# A minibinder against a bacterial (2Fe-2S)-binding protein

A methionine, with its flexible, sulfur-containing side chain, stood out from a helix of this bacterial (2Fe-2S)-binding protein. Beside it lay a leucine, a cysteine-bearing loop and several acidic residues. An 89-residue minibinder was modelled against this site. All structures and outcomes here were computed, and none was measured.

Target sequence: MPKVTFMPAGHAFEVAAGTTILVSAVQNGLQLRHDCTEAICGTDRVKILIGKKHLSEKTDNEELTLEMMNGGPDDRLACVARVLGDVTVELPE

Starting binder: SFNFKKFKKQGLDSEEALEEVRFELWRELFDLFKEFKSKSGEETDDKRELRKKFKKTHNEIINAKKFTKETAEKFDKKIEEIKELLAKQ

In silico complex, binder last:
């Protein structure tokens, strides 16, 4: 099972492949703001520290939203980014 | 534009109603940005300023710590301004 590590706290959880980063965090009791789950608001933006290639490809909505909010190449929207392998994610402060 | 009378019937002072209002404002802004990105043409000063206005408006909606009827009206007005500018592109 893929392992998701959430920084800065360092909490790590094994999740079923295809689980979103958002579900991985919320299901395990972590706080992650998500004002929508359709990748249009961007409030669930997270930074991928390790294993970016182990995530599903960005959706079209995700790309547009990240562009509108000046997201960098390591930014993803947690509600649509699916975990396919080991990944380390920095949660926003 | 956004119709506040519909949301008043649903109790705009509830956290759930305010989240629906915020979502609809983001949906409208997102659809306009999608239209903006689909337009071809050279990068003019007007186009650069409009892009900045999109990004600033989105950031302000995200950072509104208290989403009230007043902030919803403010953002609806900003989105209407963007819509008018986009129509001129």
């Amino acid at each position: 099972m893929p392992k998701v590590t959430f920084m800065p706290a360092g909490h790590a959880f094994e999740v079923a492949a295809g689980t979103t980063i958002l579900v991985s965090a919320v299901q395990n009791g972590l706080q992650l703001r998500h004002d929508c789950t359709e990748a249009i608001c961007g409030t669930d933006r997270v930074k991928i520290l390790i294993g970016k290639k182990h995530l599903s490809e960005k959706t079209d909505n995700e790309e547009l939203t990240l562009e509108m909010m000046n997201g960098g190449p390591d930014d993803r929207l947690a509600c649509v980014a699916r975990v396919l392998g080991d990944v380390t994610v920095e949660l926003p402060e | 534009s956004f119709n506040f009378k519909k949301f008043k019937k649903q109790g705009l002072d509830s956290e759930e109603a305010l989240e629906e209002v915020r979502f609809e404002l983001w949906r409208e802004l997102f659809d306009l940005f999608k239209e903006f990105k689909s337009k071809s043409g050279e990068e003019t000063d007007d186009k650069r300023e409009l892009r900045k206005k999109f990004k600033k408006t989105h950031n302000e909606i995200i950072n509104a710590k208290k989403f009230t009827k007043e902030t919803a009206e403010k953002f609806d007005k900003k989105i209407e301004e963007i819509k008018e500018l986009l129509a001129k592109q």

That methionine was the target's Met68. The binder's second helix ran from the target's Asp35 loop to its Leu64 and Glu67, while the third helix flanked Met68. Each mutant was made from the working design, the best binder so far, and compared with it.

## Leucine 29 to glutamine, phenylalanine 30 to asparagine, phenylalanine 33 to tyrosine

For this mutant, binding probably deteriorated sharply. On the second helix, Gln29 and Asn30 only grazed the target, and Tyr33 lost the target's Leu64. Polar amides seemed poor substitutes for hydrocarbon here.

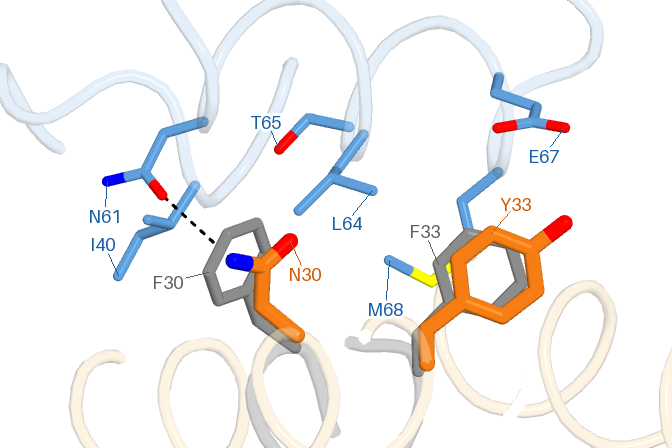
Phenylalanine 30 to asparagine and phenylalanine 33 to tyrosine near target Ile40, Leu64 and Met68, with old side chains gray, new ones orange and target residues blue. These views use one predicted model apiece and draw its polar contacts as dashes; the text counts only contacts that most of the models share.

## Phenylalanine 30 to leucine, phenylalanine 54 to threonine

One would expect this mutant to bind more weakly. Leu30 kept its predecessor's contacts and added the target's Thr65 and Met68. On the third helix, however, Thr54 hardly reached Met68, suggesting it was too short to replace the ring.

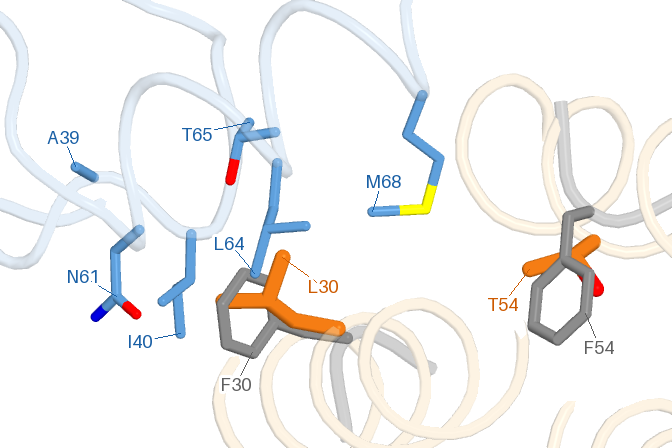
Phenylalanine 30 to leucine and phenylalanine 54 to threonine near target Ile40, Leu64 and Met68.

## Phenylalanine 33 to methionine, lysine 37 to leucine

Modelled binding dropped steeply with these mutations. Phe33 had spanned the target's Leu64, Glu67 and Met68, but Met33 held only Met68. Uncharged Leu37 could not replace the lysine's salt bridge to Glu67.

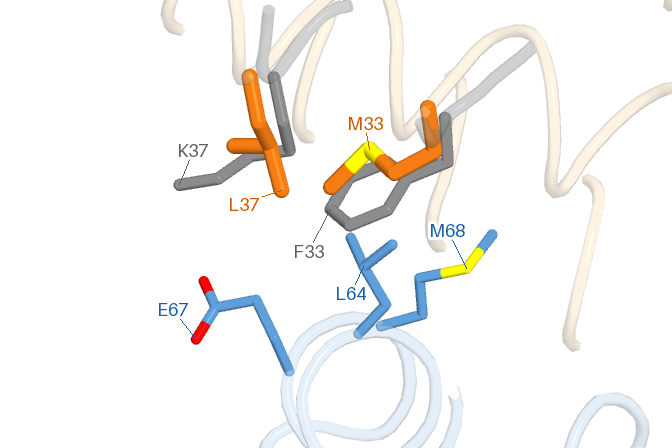
Phenylalanine 33 to methionine and lysine 37 to leucine near target Leu64, Glu67 and Met68.

## Phenylalanine 30 to methionine, isoleucine 62 to threonine

The predicted direction for binding was steeply downward. Met30 reached the target's Met68 but gave up Ile40 and Asn61. On the third helix, Thr62 touched target Cys41 but lost a backbone hydrogen bond to target Arg33.

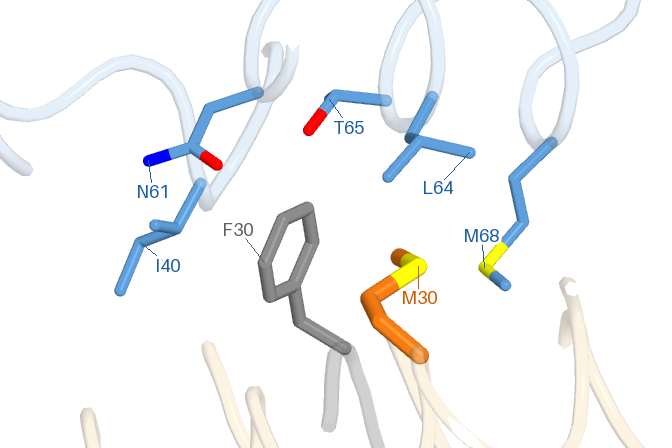
Phenylalanine 30 to methionine near target Ile40, Asn61, Leu64 and Met68.

## Lysine 34 to phenylalanine, lysine 55 to tyrosine, isoleucine 62 to tryptophan

These mutations were predicted to leave a much poorer binder. Phe34 still lay against the target's Leu64, and Trp62 added packing on its Arg33 and Thr43. Tyr55 lost target Met68 and a hydrogen bond to Asn70, while binder Arg22 lost its salt bridge to target Asp35. Aromatic bulk apparently did not compensate.

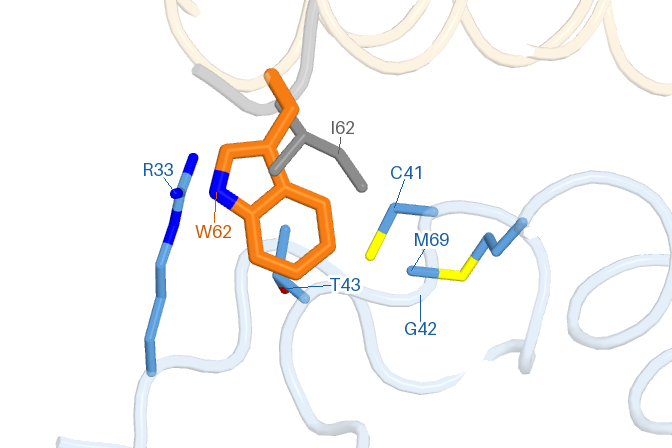
Isoleucine 62 to tryptophan near target Arg33, Cys41 and Thr43.

## Arginine 27 to glutamine, phenylalanine 54 to tyrosine, lysine 55 to phenylalanine

With these mutations, computed affinity fell greatly. No reliable arrangement of the complex emerged, so the cause remained uncertain. The side chains removed had supplied a salt bridge to the target's Glu38, packing on Met68 and a hydrogen bond to Asn70.

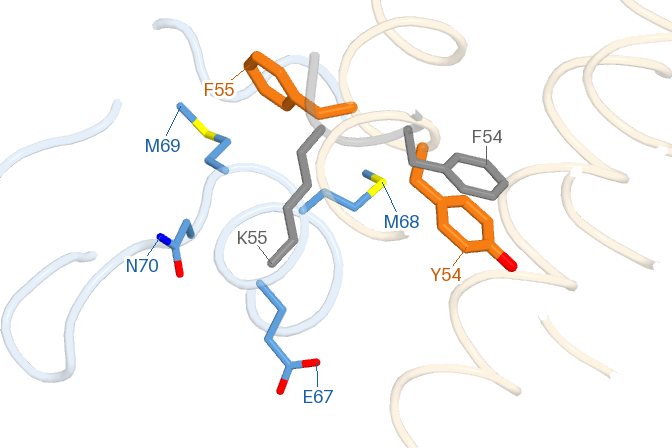
Lysine 55 to phenylalanine and phenylalanine 54 to tyrosine near target Met68 and Asn70.

## Arginine 27 to methionine, leucine 29 to alanine, phenylalanine 33 to histidine

For this mutant, binding probably worsened severely, and its placement was too uncertain to interpret. It lacked the charge that had paired with the target's Glu38, and two hydrophobic partners of Met68 had become smaller or more polar.

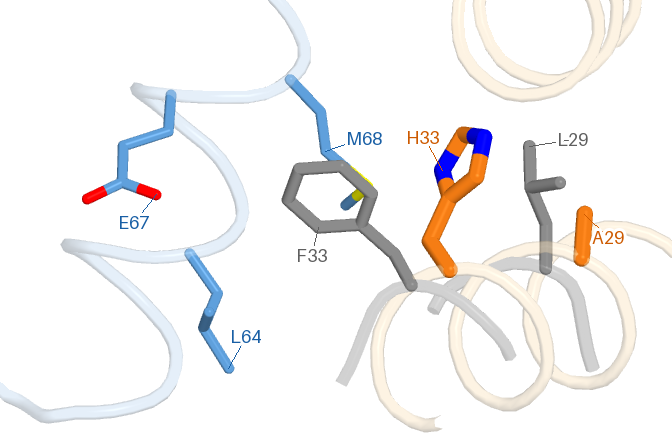
Phenylalanine 33 to histidine and leucine 29 to alanine near target Leu64 and Met68.

## Leucine 29 to phenylalanine, phenylalanine 30 to isoleucine

One would expect weaker binding from this pair. Phe29 kept the target's Met68, and Ile30 kept Ile40 and Leu64 but not Asn61. Binder Arg22 traded its salt bridge with target Asp35 for a backbone hydrogen bond. These modest shifts offered no clear explanation.

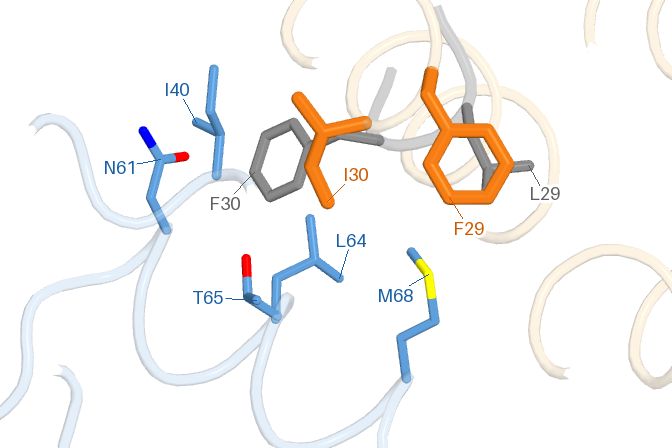
Phenylalanine 30 to isoleucine and leucine 29 to phenylalanine near target Ile40, Leu64 and Met68.

## Phenylalanine 30 to valine, lysine 34 to arginine

Modelled binding rose, and this mutant became the working design. Val30 retained the target's Ile40 and Leu64. Lys34 had merely rested on Leu64, whereas Arg34 also formed a salt bridge to target Asp60 and a hydrogen bond to Asn61. Arginine's broad, charged head plausibly suited these neighbors, though its contribution was not isolated.

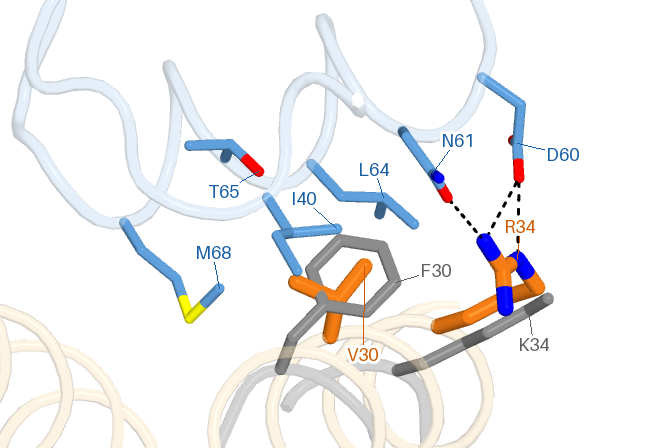
Phenylalanine 30 to valine and lysine 34 to arginine near target Ile40, Asp60, Asn61 and Leu64.

## Phenylalanine 23 to histidine, tryptophan 26 to methionine

The predicted direction for binding was upward, and both second-helix mutations were kept. His23 replaced packing on the target's Asp35 with a hydrogen bond to its backbone. Met26 released Asp35 but held Ile40 and Cys41. A polar partner may have suited the aspartate better than two hydrophobic rings, even though binder Arg22 lost its salt bridge there.

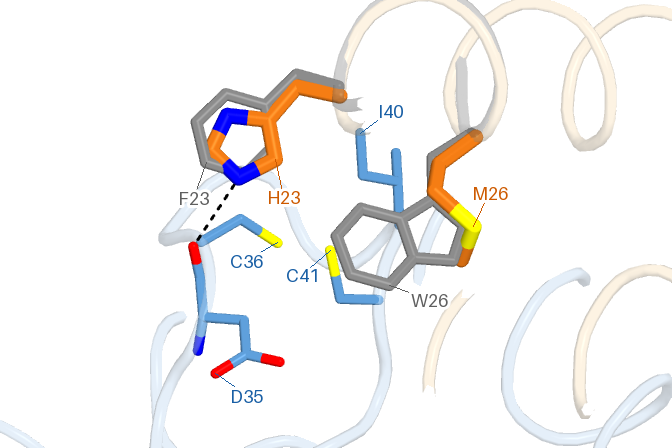
Tryptophan 26 to methionine and phenylalanine 23 to histidine near target Asp35, Ile40 and Cys41.

## Valine 30 to methionine, lysine 37 to histidine

This pair was predicted to leave a far poorer binder. Met30 added the target's Thr65, but His37, shorter and mostly neutral, lost the salt bridge to Glu67. The bridge from binder Arg34 to target Asp60 also disappeared.

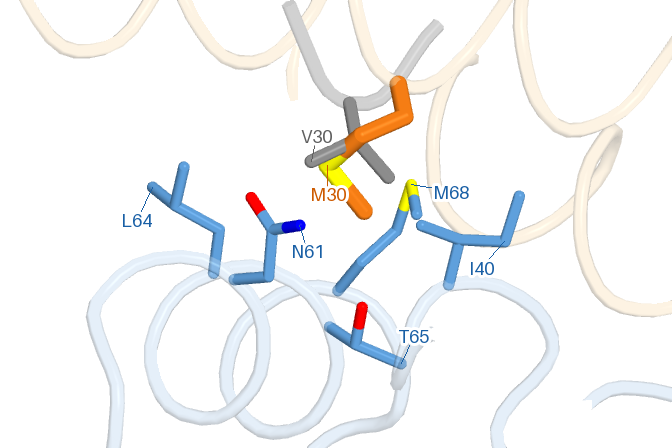
Valine 30 to methionine near target Ile40, Leu64 and Thr65.

## Asparagine 3 to arginine, arginine 22 to lysine, isoleucine 62 to glutamine

Computed affinity rose, and all three mutations entered the working design. Position 3, on the first helix, had no lasting target contact before or after. Lys22 restored a salt bridge to the target's Asp35, whose side chain now hydrogen-bonded to binder His23. Gln62 exchanged isoleucine's packing and its backbone bond to target Arg33 for a hydrogen bond to the Cys41 backbone. The loop seemed to favor such polar partners.

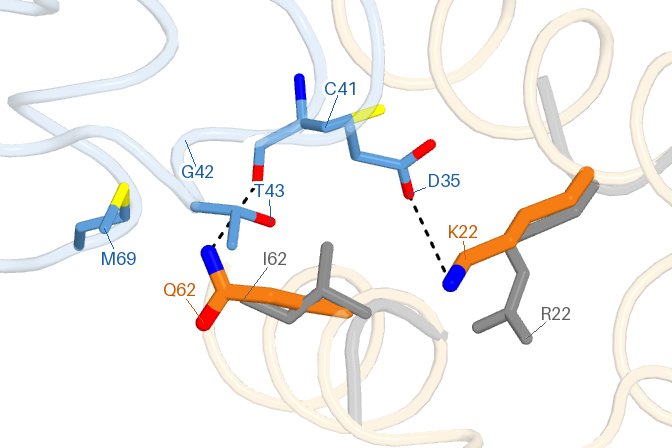
Isoleucine 62 to glutamine and arginine 22 to lysine near target Asp35 and Cys41.

## Glutamate 19 to asparagine, histidine 23 to leucine, valine 30 to histidine

For this mutant, binding probably deteriorated. Asn19 removed a like charge near the target's Asp35, and His30 added hydrogen bonds to Thr65 and the Asn61 backbone. However, Leu23 could not hydrogen-bond to Asp35, and binder Arg34 lost its bridge to target Asp60. Those losses may have outweighed the gains.

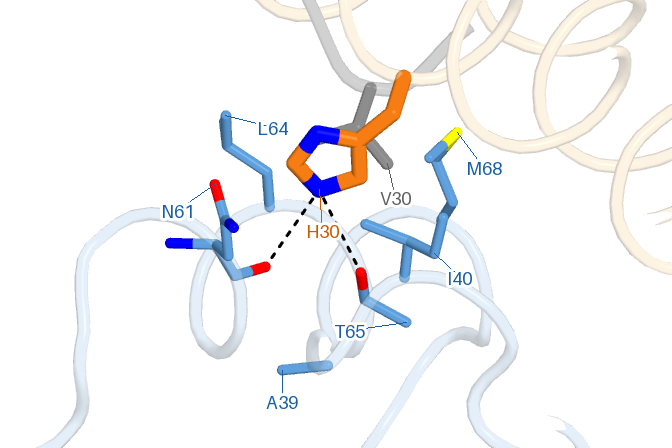
Valine 30 to histidine near target Ile40, Asn61 and Thr65.

## Leucine 29 to tryptophan, arginine 34 to threonine

One would expect this mutant to bind much more weakly. Trp29 met the target's Met68 more fully than leucine had, but binder Phe54 lost that contact. Short, neutral Thr34 forfeited both polar links to target Asp60 and Asn61 and only brushed Leu64.

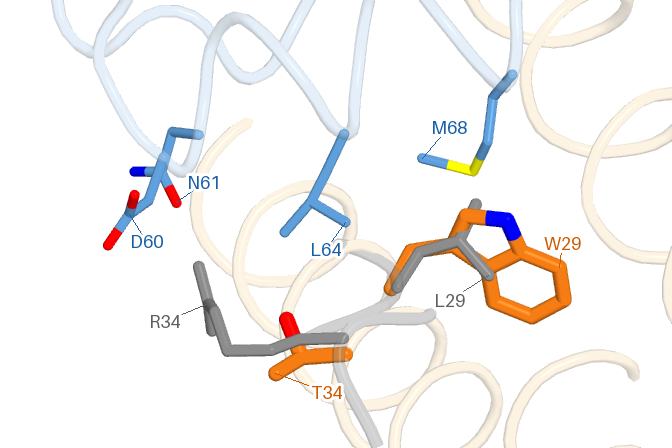
Arginine 34 to threonine and leucine 29 to tryptophan near target Asp60, Asn61 and Met68.

## Methionine 26 to valine, phenylalanine 54 to tryptophan

Modelled binding dropped sharply, and no dependable complex was obtained. Valine may have been too short to cover the target's Ile40 and Cys41, or tryptophan too bulky beside Met68, but neither idea could be checked.

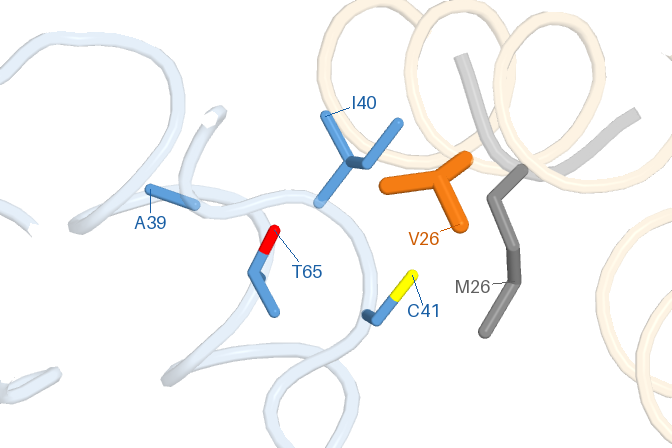
Methionine 26 to valine, laid onto the working design's pose, near target Ile40 and Cys41.

## Lysine 22 to arginine, lysine 55 to isoleucine

The predicted direction for binding was downward. Arg22 preserved the salt bridge to the target's Asp35, and binder Arg51 gained one to target Glu67. Ile55 kept target Met68 but lost Asn70, including its hydrogen bond, which seemed the likelier cost.

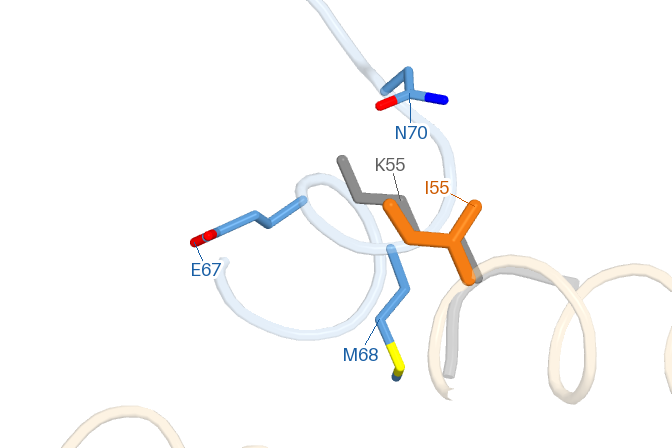
Lysine 55 to isoleucine near target Met68 and Asn70.

## Arginine 27 to threonine, valine 30 to lysine

These mutations were predicted to leave a much poorer binder. Thr27 lost the salt bridge to the target's Glu38 and scarcely met Ile40. Lys30 added hydrogen bonds to target Thr65 and the Ile40 backbone, but placed a charge among hydrophobic residues, probably at a cost. Binder His23 also shifted from target Asp35 to Glu38.

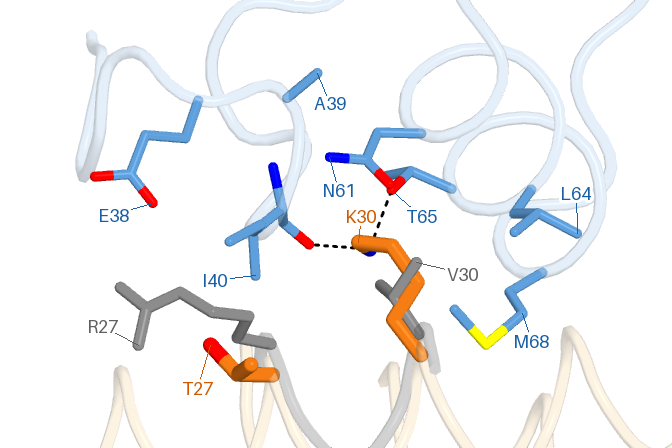
Valine 30 to lysine and arginine 27 to threonine near target Glu38, Ile40 and Thr65.

## What the target favored

The best design carried Arg3, Lys22, His23, Met26, Val30, Arg34 and Gln62. Its interface was confidently modelled, and it was predicted to bind far better than the starting binder.

Final binder: SFRFKKFKKQGLDSEEALEEVKHELMRELVDLFREFKSKSGEETDDKRELRKKFKKTHNEIQNAKKFTKETAEKFDKKIEEIKELLAKQ

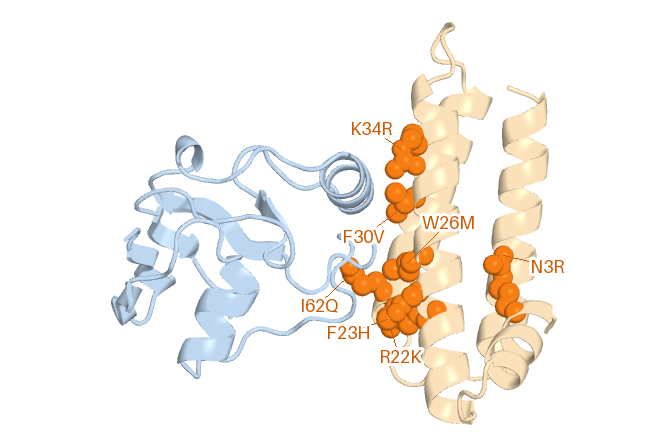
The whole final complex, with the target pale blue, the binder pale orange and side chains that differ from the start as orange spheres.

Because mutations always came in groups, each preference remained an inference. The predictions favored a hydrophobic center, with binder Met26 and compact Val30 on the target's Ile40, and binder Phe33 and Phe54 on its Met68.

Around that center, they favored long, positive side chains facing the target's acids: Lys22 to Asp35, Arg27 to Glu38, Arg34 to Asp60 and Lys37 to Glu67. Binder His23, Lys55, His58 and Gln62 supplied hydrogen bonds to the target's Asp35, Asn70, Ile40 backbone and Cys41 backbone, respectively.

The predictions argued against removing the charge at binder positions 27, 34, 37 or 55, replacing Phe33 or Phe54, enlarging Val30, or making position 30 polar. Extra contacts seldom appeared to repay the loss of an established salt bridge or hydrogen bond.